Reading a minibinder's interface with a LuxR-type protein

The target is an HTH luxR-type domain-containing protein from Candidatus Buchananbacteria: MRTENQQELENHIKACLTGELESFRYIFDYTKERIFQYILSRTSNREDSLDITQEIFVDIWKALPRFKYRSVGQFYGFIFLIARRRLIKYYRSRQSQVALSEQHDDLPAERDESDFNNYSDLLTSIKRLRKKHQEVLRLRYWSGLSYQEIGQVLGATETTVKVWHYRAIQKLKKFLKDKI

The starting design is a 67-residue minibinder: QPPPMSKSTQIRIMVRLYFGKGGSSDSKESKAVKRFAKIIEKALAIDDDDDEEANMAFLMEILSEDN

Every structure and binding outcome here comes from computation rather than experiment.

The site is helical. Binder helix 1 lays I11, M14, V15 and F19 across a hydrophobic patch that includes target L21, F24, F28, F36, F57 and W61, while its arginines reach target E47, D51 and E55. Binder helix 2 sets its own F36 among target L122, I126, L137, Y141, W142 and L172. Binder helix 3 meets the surface around target Y166. Each step modifies the best design so far, called the parent, and is compared with it.

Q: Is the R16K, E65W, D66W variant best tagged better, worse or tie?

A: A predicted tie, so the parent stays. Binder R16 forms salt bridges with target E47 and D51 and a hydrogen bond with target Q54. Lysine keeps the charge but only grazes target L50 and Q54. Binder W65 loses a backbone hydrogen bond to target R140, which position 66 merely brushes before and after. The contacts do not explain why these losses cost so little.

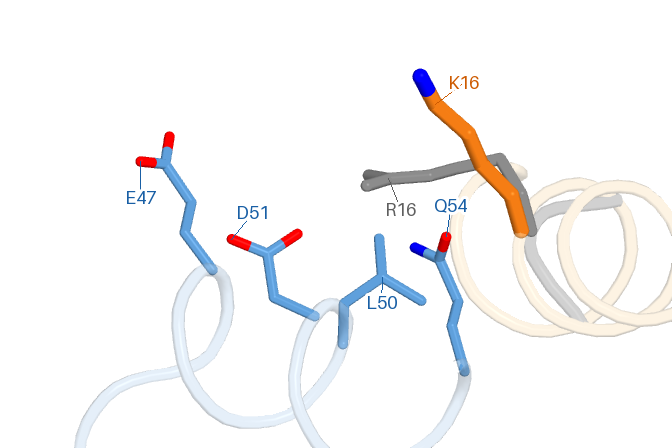
R16K, with the old side chain gray, the new one orange, and target E47, L50, D51 and Q54 blue. In every panel, a dashed line is a polar contact in that particular model; the text goes by what most predictions agree on, which may be fewer bonds.

Q: Is predicted binding lost with G20S and I39L?

A: No, it is preserved, and the parent is kept. Binder position 20 hardly reaches the target as either glycine or serine. Binder L39 rests on target Y141 just as isoleucine does, suggesting that either hydrophobic shape suits that ring.

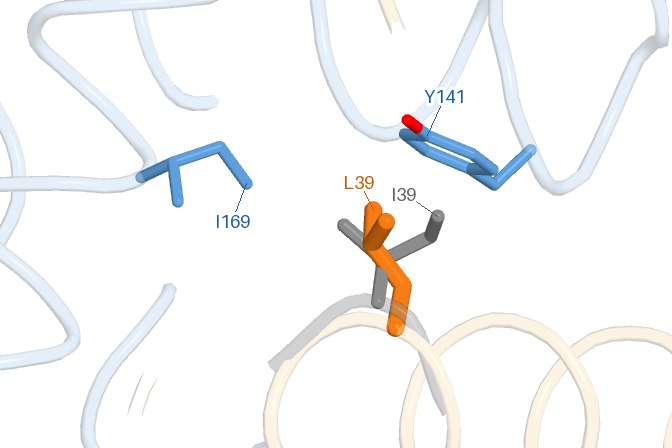
I39L beside target Y141 and I169.

Q: Would R16Y with V33P hurt the binder's grip?

A: No, binding is expected to hold steady, and neither substitution is adopted. Binder Y16 still lies against target L50 but gives up arginine's salt bridges and hydrogen bond. Binder P33 keeps target W142 and trades target Y119 for Y141. Again, the salt bridges at position 16 look dispensable in this parent.

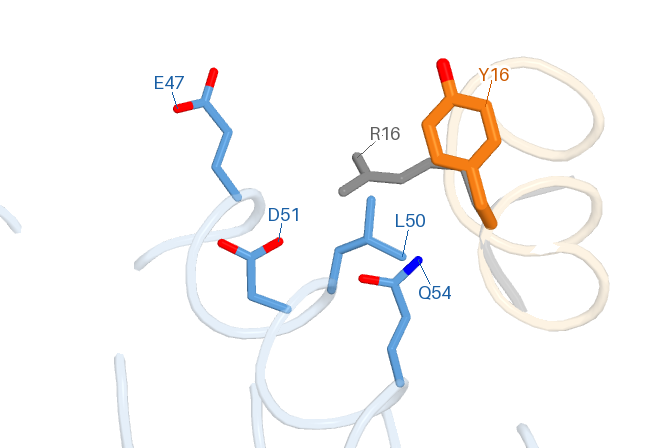
R16Y beside target E47, L50, D51 and Q54.

Q: What happens to affinity when R16K and L44Y are introduced?

A: Predicted affinity holds steady, leaving the parent in place. Binder Y44 retains leucine's contacts with target K173, L176 and K177 and adds hydrogen bonds to the backbone of those lysines. Binder K16 again drops the salt bridges. Gain and loss may cancel, or both may matter little.

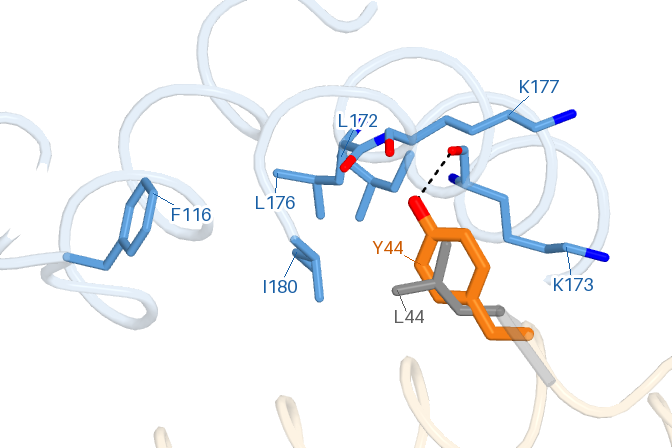
L44Y among target residues including K173, L176 and K177.

Q: Do R12V and A43Y weaken or strengthen the grip?

A: Neither; the modelled grip is essentially unchanged, and so is the parent. The short, uncharged binder V12 loses the salt bridge to target E55 and most contact with target Q54 and V58. Binder Y43 keeps alanine's hold on target K173 and also reaches target I169, which may compensate.

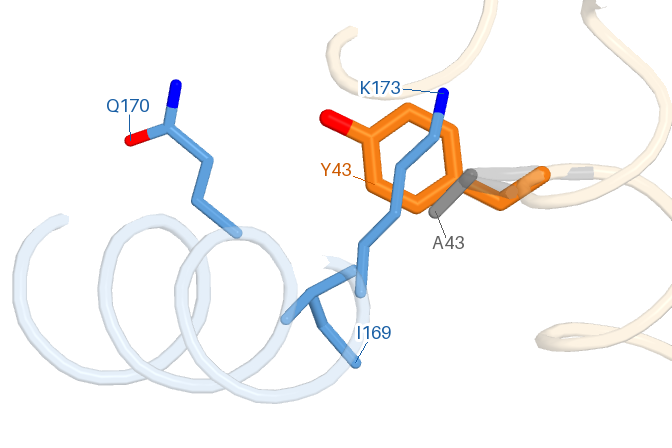
A43Y beside target I169, Q170 and K173.

Q: Claim: the I40V, S64I variant binds better than the parent. Agree or disagree?

A: Agree, it is predicted to bind better, and it becomes the parent. The smaller binder V40 keeps target L122 but lets go of target I169 and L172. Binder I64 skims target R140 and Y147, where serine has no lasting contact. Elsewhere, binder F19 gains target L50, and binder L63 gains target Y166 and a backbone hydrogen bond to target R140. The benefit may come from this resettling, though neither substitution can be credited alone.

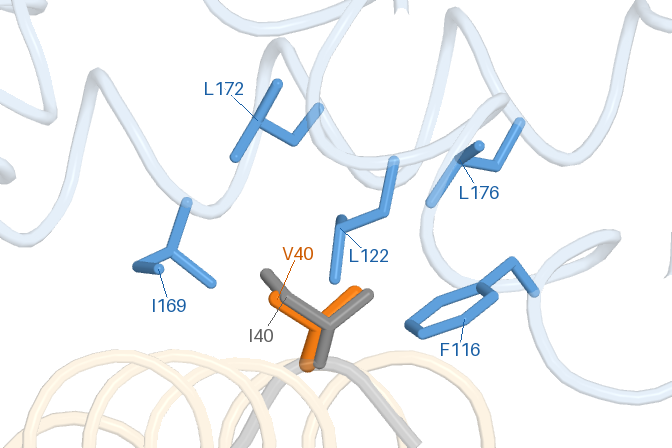
I40V among target residues including L122, I169 and L172.

Q: Which tag fits Q10L with A43Y: better, worse or tie?

A: Far worse in the prediction, so both are discarded. In the parent, binder Q10 leans on target L21 and binder A43 makes a backbone hydrogen bond to target K173. The variant cannot be placed reliably on the target, so there are no new contacts to interpret. The earlier tie with A43Y casts suspicion on Q10L, but the parent has changed since then.

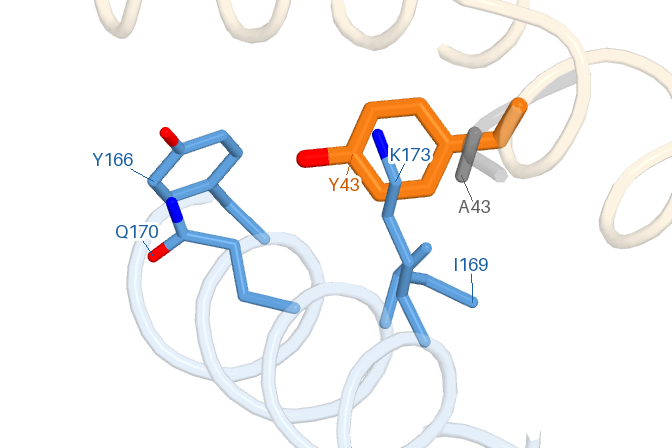
A43Y beside target Y166, I169, Q170 and K173.

Q: Is binding lost with F19Y, A32F and L63P?

A: Yes, predicted binding declines, and the parent stays. Binder Y19 keeps phenylalanine's contacts and adds a hydrogen bond to the backbone of target K32. Binder F32 touches target Q37 as well as W142. Binder P63, however, loses packing against target H165, Y166 and I169 and backbone hydrogen bonds to target R140 and Y147. Proline often distorts helices, making it a plausible but unproven cause.

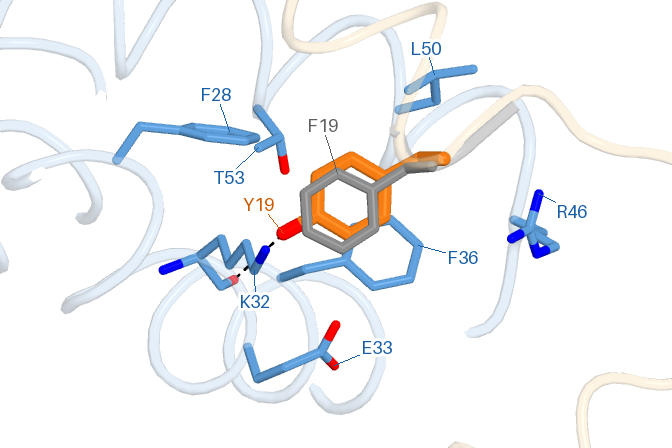
F19Y among target residues including F28, K32, F36 and L50.

Q: Would F19H with M60L hurt the grip on the target?

A: Yes, it is expected to weaken binding, and neither is kept. The smaller, more polar binder H19 hydrogen-bonds to the backbone of target K32 but leaves target F28 and L50. Binder L60 loses methionine's contacts with target K162 and Y166. Either loss of packing could outweigh the new bond.

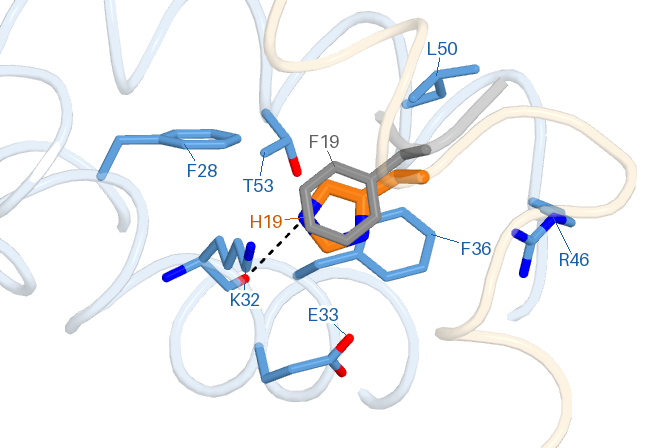
F19H among target residues including F28, K32, F36 and L50.

Q: What happens to affinity when V15H and I64H enter the binder?

A: Predicted affinity falls sharply, and the parent stands. Binder V15 nestles among target F28, T53, Q54 and F57, whereas binder I64 is peripheral. Neither histidine finds a stable contact. The binder shifts, and its Q10 and I11 come away from target L21. A larger, polar ring probably fits poorly in valine's place, although this step does not isolate it.

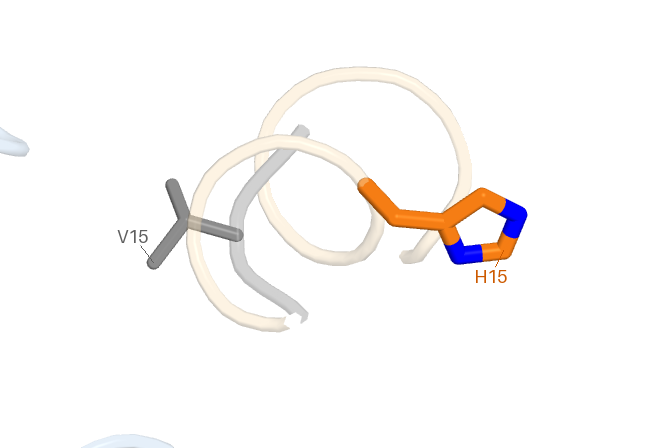
V15H, with the old binder laid onto the new pose and no target residue close enough to draw.

Q: Could you say whether K7P with A32I weakens or strengthens the grip?

A: It strengthens the modelled grip, and both substitutions pass into the new parent. Binder P7 sits against target W61 as lysine does, near the start of a helix, where proline is usually tolerated. Binder I32 keeps target W142 and extends to target Q37, while binder V33 slips off that tryptophan. The added bulk may help, but phenylalanine reaches the same residues in a variant that fares worse, so the credit is uncertain.

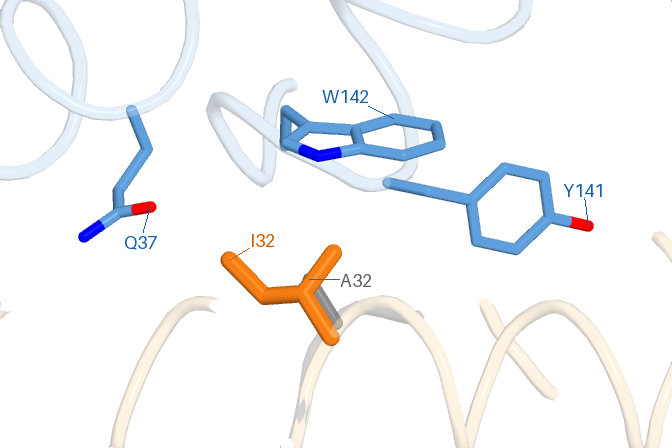
A32I beside target Q37, Y141 and W142.

Q: Claim: R12D with M14I improves on the parent. Agree or disagree?

A: Disagree; it is predicted to bind worse and is set aside. Binder D12 still touches target Q54 but loses target V58 and the salt bridge to target E55, whose negative charge may now repel it. Binder I14 keeps target R25 and F28 but not F24, which the longer methionine reaches. Since the R12V variant ties without that salt bridge, repulsion or lost packing seems a likelier cause than the missing bridge alone.

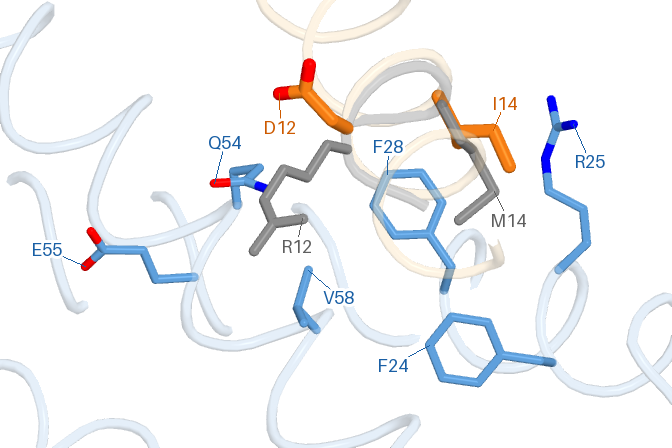
M14I and R12D beside target F24, R25, F28, Q54, E55 and V58.

Q: How would you tag R12M with F19H: better, worse or tie?

A: Worse, as computed, so the parent remains. Binder M12 preserves the contacts with target Q54 and V58 but cannot form a salt bridge. Binder H19 once more gains the backbone of target K32 and loses target F28. Both steps containing F19H decline, which suggests that this aromatic patch prefers phenylalanine.

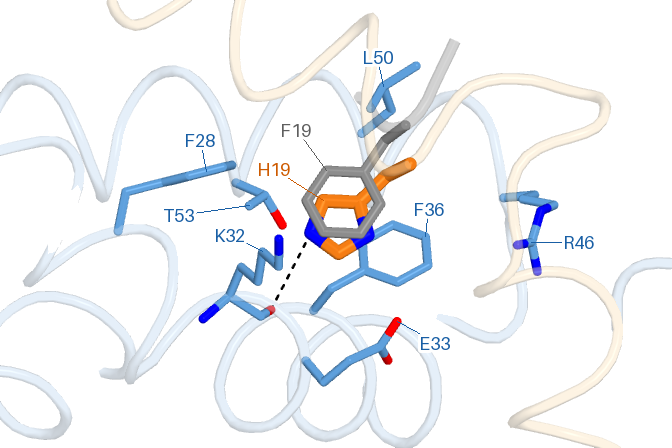
F19H among target residues including F28, K32 and F36.

Q: Is binding lost with R16Y and I32K?

A: Yes, predicted binding declines, and neither is carried forward. Binder Y16 again retains only target L50. Binder K32 touches target Q37 and W142, like isoleucine, while binder L59 and M60 lose contacts farther away. Because R16Y appears in an earlier tie, the charge beside the tryptophan is the likelier problem, though that tie involves a different parent.

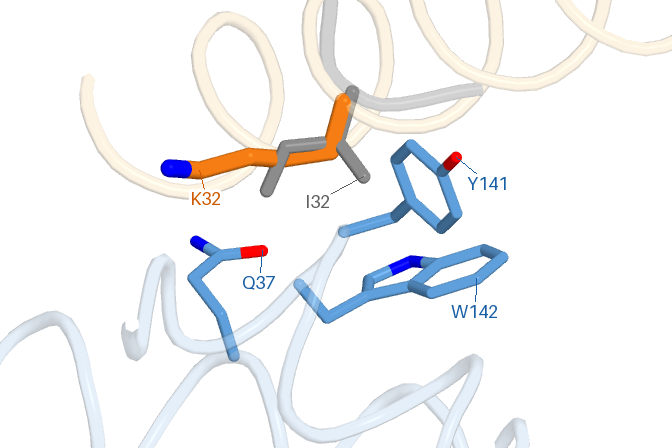
I32K beside target Q37, Y141 and W142.

Q: Would V33I, M56Y and L59I hurt the binder's grip?

A: No, they are predicted to improve it, and all are kept. Binder I33 holds target Y119 and L123 but drops F116, and binder I59 holds target Y166 but drops I169 and Q170. Binder Y56 spans target V163 and Y166, where methionine meets only Y166. Hydrogen bonds also appear from binder I46, D48 and E52 to target K173, Q170 and Y166, respectively, although D48 loses a salt bridge to target K177. Helix 3 and the preceding loop may simply sit better, with the credit shared by the group.

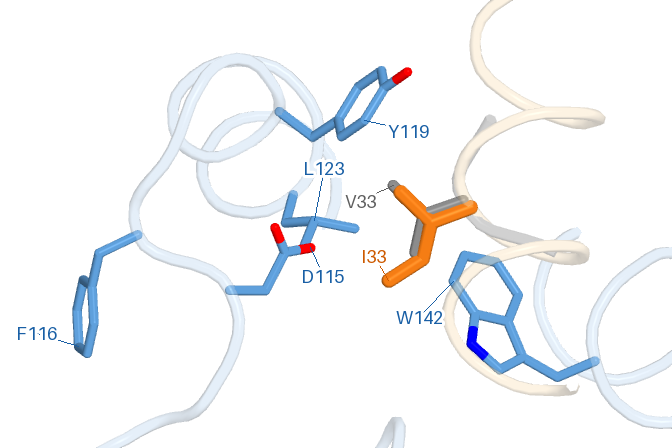
V33I among target residues including F116, Y119 and L123.

The best design overall carries K7P, A32I, V33I, I40V, M56Y, L59I and S64I. It is predicted to bind far better than the start, with a confidently modelled interface.

Its sequence is: QPPPMSPSTQIRIMVRLYFGKGGSSDSKESKIIKRFAKIVEKALAIDDDDDEEANYAFIMEILIEDN

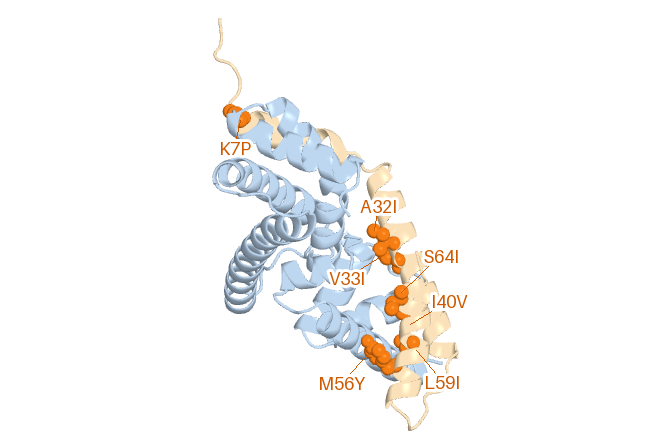
The final complex, with the target pale blue, the binder pale orange and the side chains that differ from the start as orange spheres.

The predictions favor hydrophobic anchors: binder I11, M14, a compact V15 and an aromatic F19 on the patch around target F28, and binder F36, never varied here, beside target Y141 and W142. They also favor combinations that put branched nonpolar side chains at binder positions 32, 33, 40 and 59, with tyrosine at 56 against target Y166. Binder R12 and R16 complement the target's acidic edge, although each can be replaced in some combinations without a predicted penalty.

Since substitutions always come in groups here, the cautions are inferences. In the binder, the predictions argue against histidine at 15 or 19, aspartate at 12, lysine at 32, proline at 63, and Q10L paired with A43Y.